# Shaping a minibinder for an actinomycete NYN domain

The target is an NYN domain-containing protein from Actinomycetes, and the sequence used may cover just one domain. The site combines short helical stretches, neighbouring loops and part of a strand.

Target sequence: MTRKTCPNGAPPARGLRGRTLYLVDIENMVGNSAPTCSEVTQAERRIHAAVPPCAGDHTVVAASHHNALAMIYGWTGTAQRKMRSGIDGADLALLEAVTDISWIAERYRRVVVASGDHAFTFAVASLRTAGVEVIVIRPDVGLSSALRRAAGPNVVALGSRIPSNVINLFTHTKDAA

Starting binder, 68 residues: SEYLEQLLRLFKEQGVKVSKKTAKKILAEIEKLMEEEMKEGASPEVIYNSVRKKLKKIIDELKKEQSQ

In silico complex, binder last:
Amino acid sequence: MTRKTCPNGAPPARGLRGRTLYLVDIENMVGNSAPTCSEVTQAERRIHAAVPPCAGDHTVVAASHHNALAMIYGWTGTAQRKMRSGIDGADLALLEAVTDISWIAERYRRVVVASGDHAFTFAVASLRTAGVEVIVIRPDVGLSSALRRAAGPNVVALGSRIPSNVINLFTHTKDAA
Amino acid sequence: SEYLEQLLRLFKEQGVKVSKKTAKKILAEIEKLMEEEMKEGASPEVIYNSVRKKLKKIIDELKKEQSQ
């Protein structure tokens, strides 16, 4: 028996959508190897505009060590923060979260990959084969063709500024669920 | 670890004037907080959240002091 079967540990009342795992490559999503904390906050807002979170969702964010404070201060929501420098360091740190595909498939209906980097290609393909919905959020700088093909139709653009009427649309969608 | 340069950049971004000497004192406070929480068995997630809250409080206080 897991925590999901305890009365007080139930997932959010969004059963049709299930729980989402977000994997966020901060530097890729900002498009800057040295993002400011304001740029990190803006990326957070744009990611959440593209795929709104629900209670019970999990987020893993990653950046290199030289951007640690920008990530720590700038990402305001609940998240596991991972710091890993070096070639593809943030990608590798995020991929650790989904190493066990079947374990992820048992816990999440959906994985959001906030990165355009080809490094996620195999993980996205594997998650989809296991029946997990995968959404890739394309950063402004672009999306690798391999990752695009692995994601299939489930690519969304990074959200723009959030006007009031867009927020109302998301509220309406939540009520319809 | 050496977060001093990042801390100075953060203060500059936030519009807060902080000498290098004061920034070093603040960094030492943050390192002490991290060490204390590690000794109590806190996870990295808990520690980073504590650091974020501490930094926000310090920055908010400095903004209040410097806007008078």

Every structure and every effect on binding described here was computed, and none was measured.

In the starting model, binder helix 1 lay against the target's Thr36–Ser38 and His65–Leu69 stretches, while helix 3 covered target Ile72, Tyr73 and residues around Arg81. Each variant was built from, and compared with, the best design so far, called the incumbent. All substitutions were in the binder.

## Helix 1 and the target loops

Q6L+E13W was predicted to destabilize the complex severely. Binder Gln6 had hydrogen-bonded to the backbone of target His65, His66, Ala68 and Leu69, and binder Glu13 to that of Cys37 and Ser38. The variant could not be placed reliably. Trading two polar anchors for hydrophobic groups probably left those backbone partners unsatisfied.

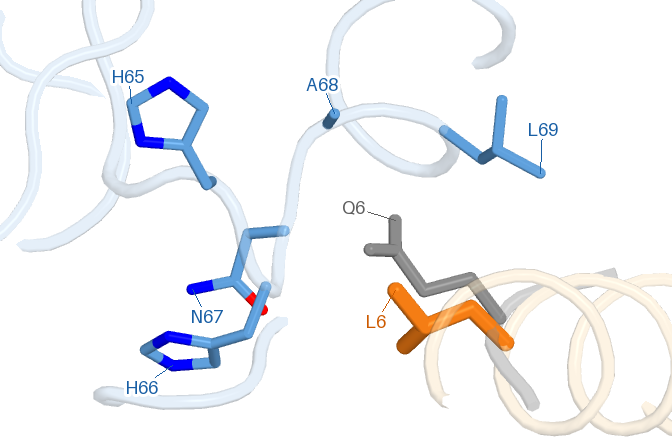
Q6L overlaid on the earlier pose near target His65–Leu69, with the old side chain gray, the new one orange and target residues blue. Only one of the repeated predictions is pictured each time, with dashes for its possible hydrogen bonds; the discussion ignores those that don't recur across predictions.

E13D+K63R ranked higher and became the incumbent. The shorter Asp13 gave up the backbone bond to target Cys37, kept the one to Ser38, and bonded to the Thr36 and Ser38 side chains. Binder Gln14 also gained contact with Cys37. Neither Lys63 nor Arg63 touched the target steadily here, so a carboxylate meeting two hydroxyls is the likelier explanation, although neither substitution was tested alone.

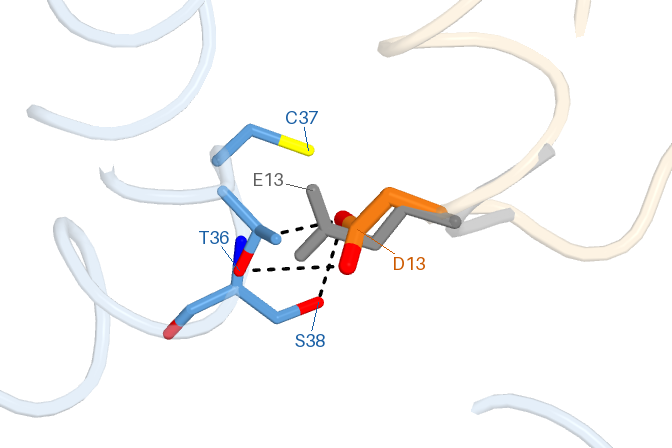
E13D beside target Thr36, Cys37 and Ser38, with the old binder overlaid on the new pose.

Q6E+D13E brought a large predicted loss. Binder Glu6 lost the backbone bonds to target His65 and His66, kept those to Ala68 and Leu69, and added one to Ala70. Glu13 regained the Cys37 backbone but lost its bond to Thr36. Either change could have contributed.

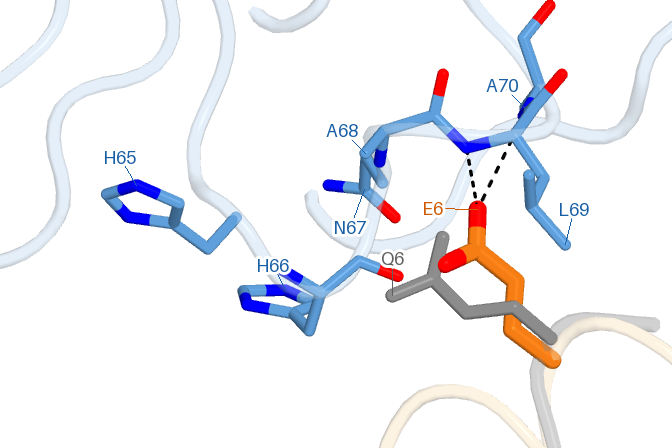
Q6E against target His65–Ala70.

Q6L+R9Q ranked far lower, and no dependable pose emerged. Binder Arg9 had bonded to target Asn67 and the His66 backbone, so both substitutions disturbed the same loop. Leucine's inability to replace the hydrogen bonds of Gln6 may have been enough.

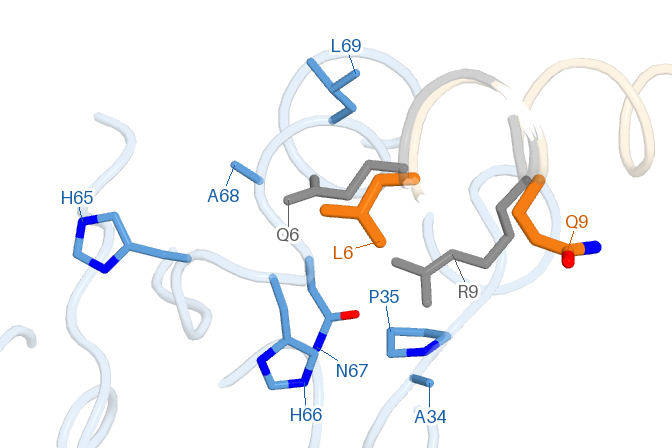
Q6L+R9Q overlaid on the earlier pose near target Ala34, Pro35 and His65–Leu69.

Y3S was predicted to impair binding badly. The ring of binder Tyr3 had rested against target Leu69, which serine hardly reached. Binder Gln6 also lost its bond to His66, and Asp13 its bond to Thr36, suggesting that the ring helped seat the whole helix.

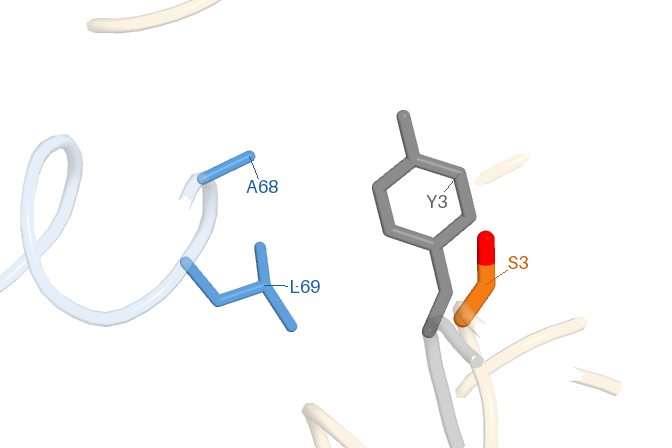
Y3S next to target Ala68 and Leu69.

## The target's Ile72–Tyr73 patch and its flanks

For R52Y+K56M, the predicted loss was large. In helix 3, Arg52 had lain across target Ile72 and Tyr73, and Lys56 against Tyr73. More hydrophobic residues might seem suited to that surface, but the variant's position was uncertain, and the pair did not reveal which substitution mattered.

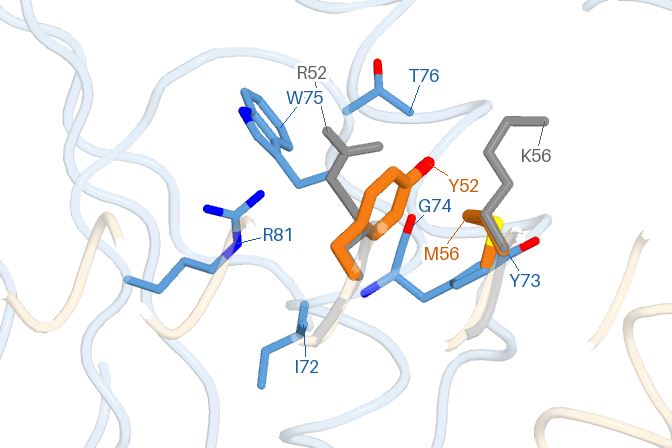
R52Y+K56M overlaid on the earlier pose near target Ile72–Thr76 and Arg81.

L7F+D13R was predicted to be very harmful and gave no trustworthy pose. Binder Leu7 had contacted target Leu69, where phenylalanine may have been too bulky. Arginine at position 13 also replaced a compact hydrogen-bond acceptor with a long, positive donor.

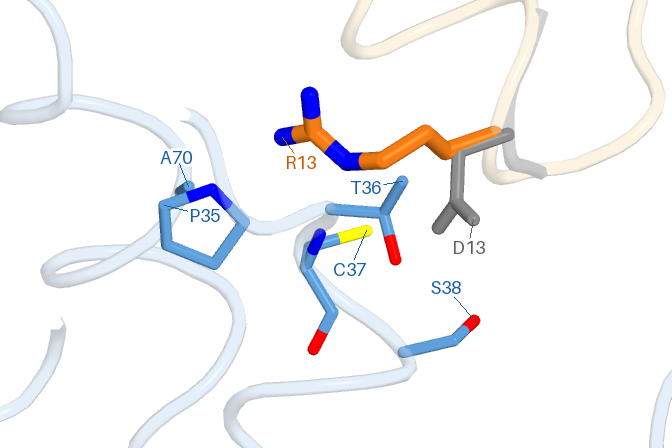
D13R overlaid on the earlier pose near target Pro35–Ser38 and Ala70.

Q6E alone ranked far below the incumbent. Glutamate again bonded to the backbone of target Ala68, Leu69 and Ala70 while losing His65 and His66. Glutamine has nearly the same shape but can donate hydrogen bonds as well as accept them, which this loop apparently required. This substitution could therefore account for the Q6E+D13E result by itself.

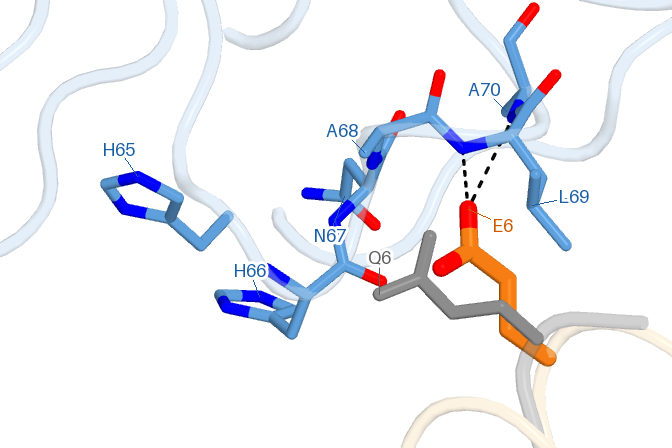
Q6E as a single substitution beside target His65–Ala70.

R52Q was predicted to destabilize the complex greatly. Binder Arg52 had sat near target Arg81, but removing that like-charge pairing brought no benefit, and the pose became unreliable. Arginine's reach across Ile72 and Tyr73 presumably outweighed any repulsion.

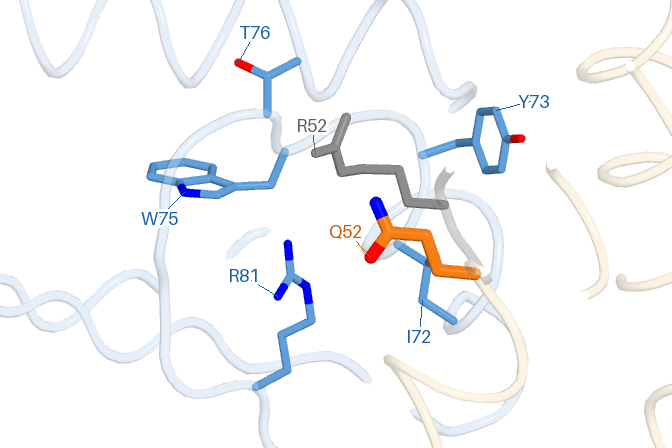
R52Q near target Ile72, Tyr73 and Arg81.

D13S+S67R ranked much lower, with no clear placement on the target. Binder Ser67 had made no steady contact, so suspicion falls on position 13. Serine is small and polar, but probably could not bridge target Thr36 and Ser38 as the carboxylate had.

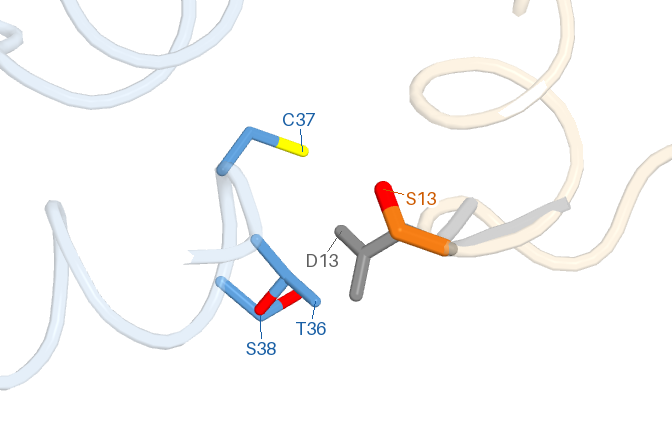
D13S overlaid on the earlier pose near target Thr36–Ser38.

## Along helix 3 and the neighbouring helix 1 edge

E45K+N49Y was predicted to impair binding sharply. Binder Glu45 had touched target Gln80, and Asn49 had just grazed Arg81. A new positive charge and a bulky ring may both have fitted poorly beside that strand, but there was no credible pose to check.

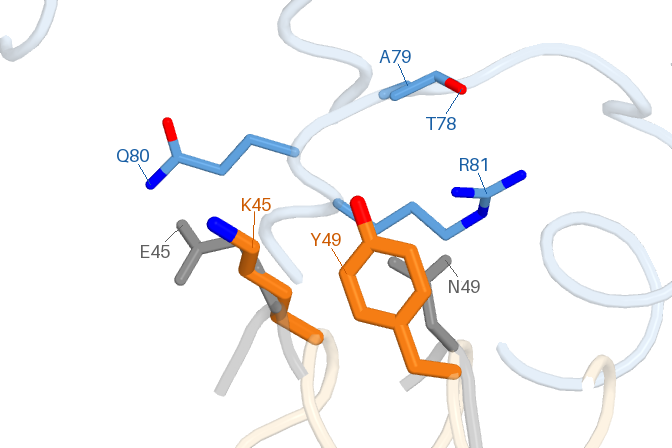
E45K+N49Y beside target Thr78–Arg81.

A large predicted loss followed D13Y+Q14E. Binder Tyr13 touched only target Thr36 and made none of the aspartate's hydrogen bonds, while Glu14 stayed against Tyr73 but left Cys37. Together they gave up most of the grip on Thr36–Ser38, a plausible cause.

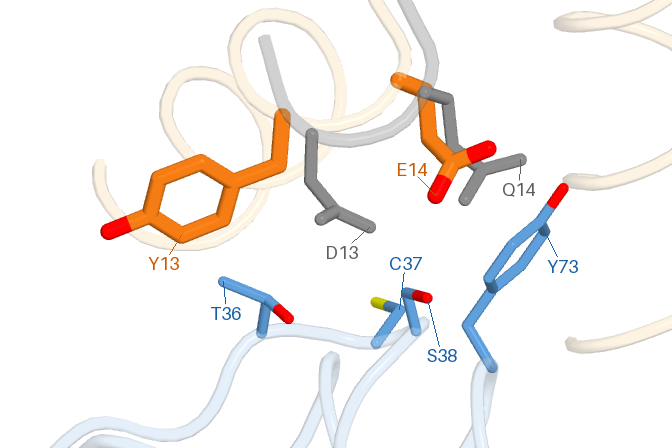
D13Y+Q14E near target Thr36–Ser38 and Tyr73.

R63E ranked far lower and left the binder without a reliable pose. Binder Arg63 had shown no steady target contact, so contacts did not explain this. Repulsion between the new glutamate and nearby target Asp175 is one possibility.

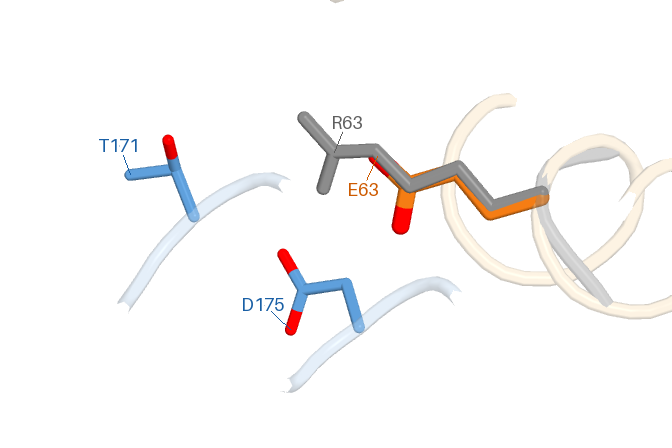
R63E overlaid on the earlier pose near target Thr171 and Asp175.

L55Y was predicted to be strongly harmful. Binder Leu55 had nestled against target Tyr73, whereas the tyrosine variant could not be docked with confidence. The larger, hydroxyl-bearing ring may have crowded the interface or the binder's own core.

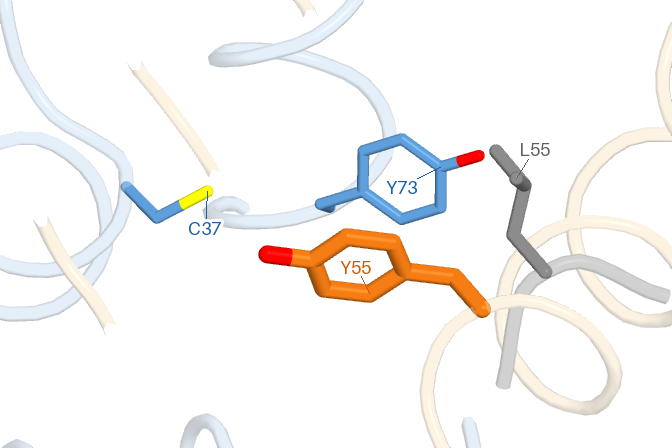
L55Y beside target Cys37 and Tyr73.

R52I also ranked far lower, without a convincing pose. Isoleucine offered target Ile72 and Tyr73 a hydrophobic partner, but a short, branched one. Taken with the glutamine and tyrosine variants, this suggested that binder position 52 needed arginine's combination of length, flexibility and a charged tip.

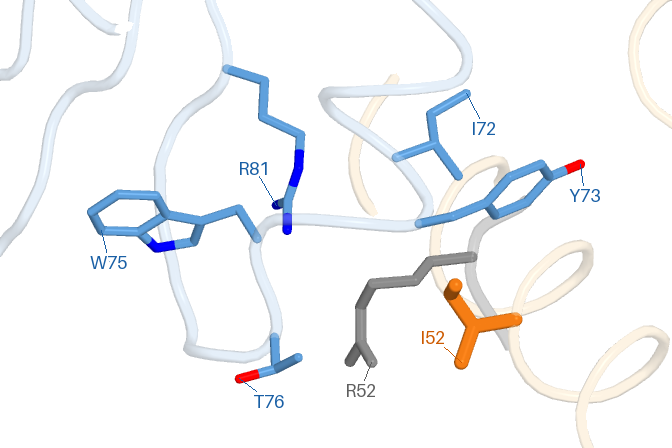
R52I near target Ile72, Tyr73 and Arg81.

## The interface rim and the binder's scaffold

R9Y was predicted to improve binding and was carried forward. Binder Arg9 had bonded to target His66 and Asn67; Tyr9 instead leaned against Thr36 and hydrogen-bonded to the Ala34 backbone. Binder Gln14 also gained a bond to His172. The ring and hydroxyl plausibly reinforced the edge held by Asp13, while Gln6 still secured the His66 loop.

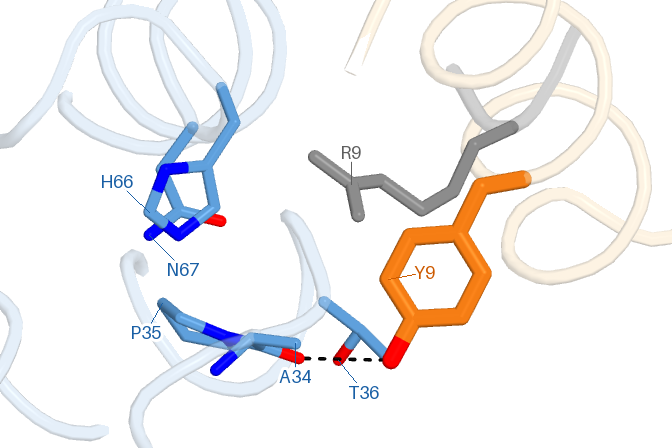
R9Y between target Ala34–Thr36 and His66–Asn67.

A28G+L62I was predicted to be harmless but no help, so the incumbent stayed. Neither binder position, in helices 2 and 3 respectively, touched the target steadily before or after. Bonds from binder Gln14 and Lys56 to target His172 disappeared, hinting that they contributed little.

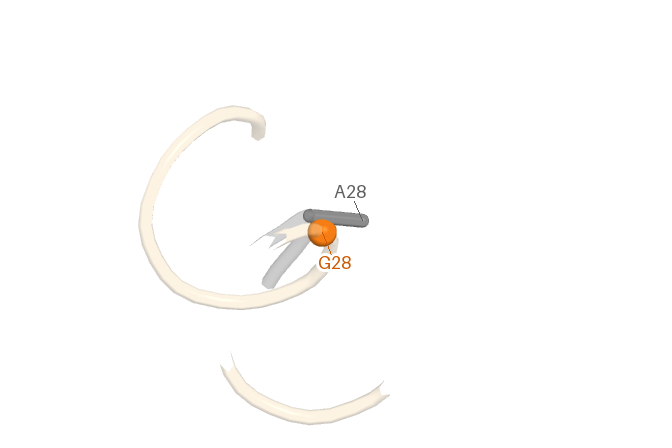
A28G, with no target residue close enough to be drawn.

## What the target wants from a binder

The best design carried R9Y+E13D+K63R and ranked higher than the start, with a confidently predicted interface.

Final sequence: SEYLEQLLYLFKDQGVKVSKKTAKKILAEIEKLMEEEMKEGASPEVIYNSVRKKLKKIIDELRKEQSQ

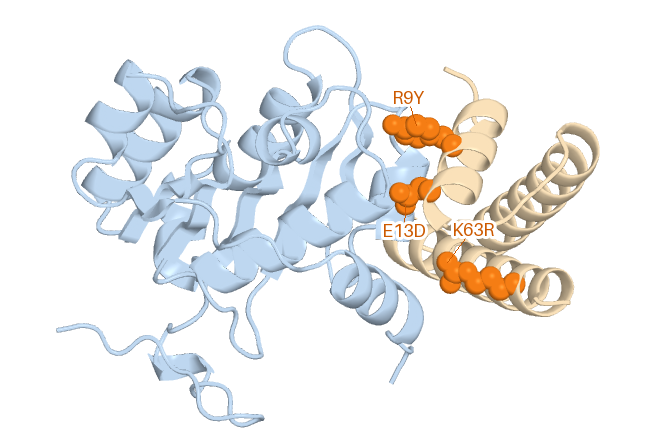
The final complex, with the target pale blue, the binder pale orange and side chains that differ from the start as orange spheres.

On binder helix 1, the predictions favored an amide at position 6, where glutamine could satisfy the backbone of target His65–Leu69. They favored aromatic bulk at position 3 over Leu69, and tyrosine at position 9 against Ala34 and Thr36. A short carboxylate at position 13 suited the Thr36 and Ser38 hydroxyls, although that evidence came entirely from paired substitutions. Binder Leu7 and Leu10 supplied further hydrophobic cover for Leu69.

On helix 3, they favored Arg52 across target Ile72 and Tyr73, despite nearby Arg81, and a leucine-sized side chain at position 55. Binder Tyr48 covered Ile72, Arg81 and Met83, and Ile59 touched Tyr73, but neither was varied. Position 63 did best as arginine, which bonded to target His172 in the final model.

The clearest things to avoid, each a large predicted loss on its own, were serine at binder position 3, glutamate at 6 or 63, glutamine or isoleucine at 52, and tyrosine at 55.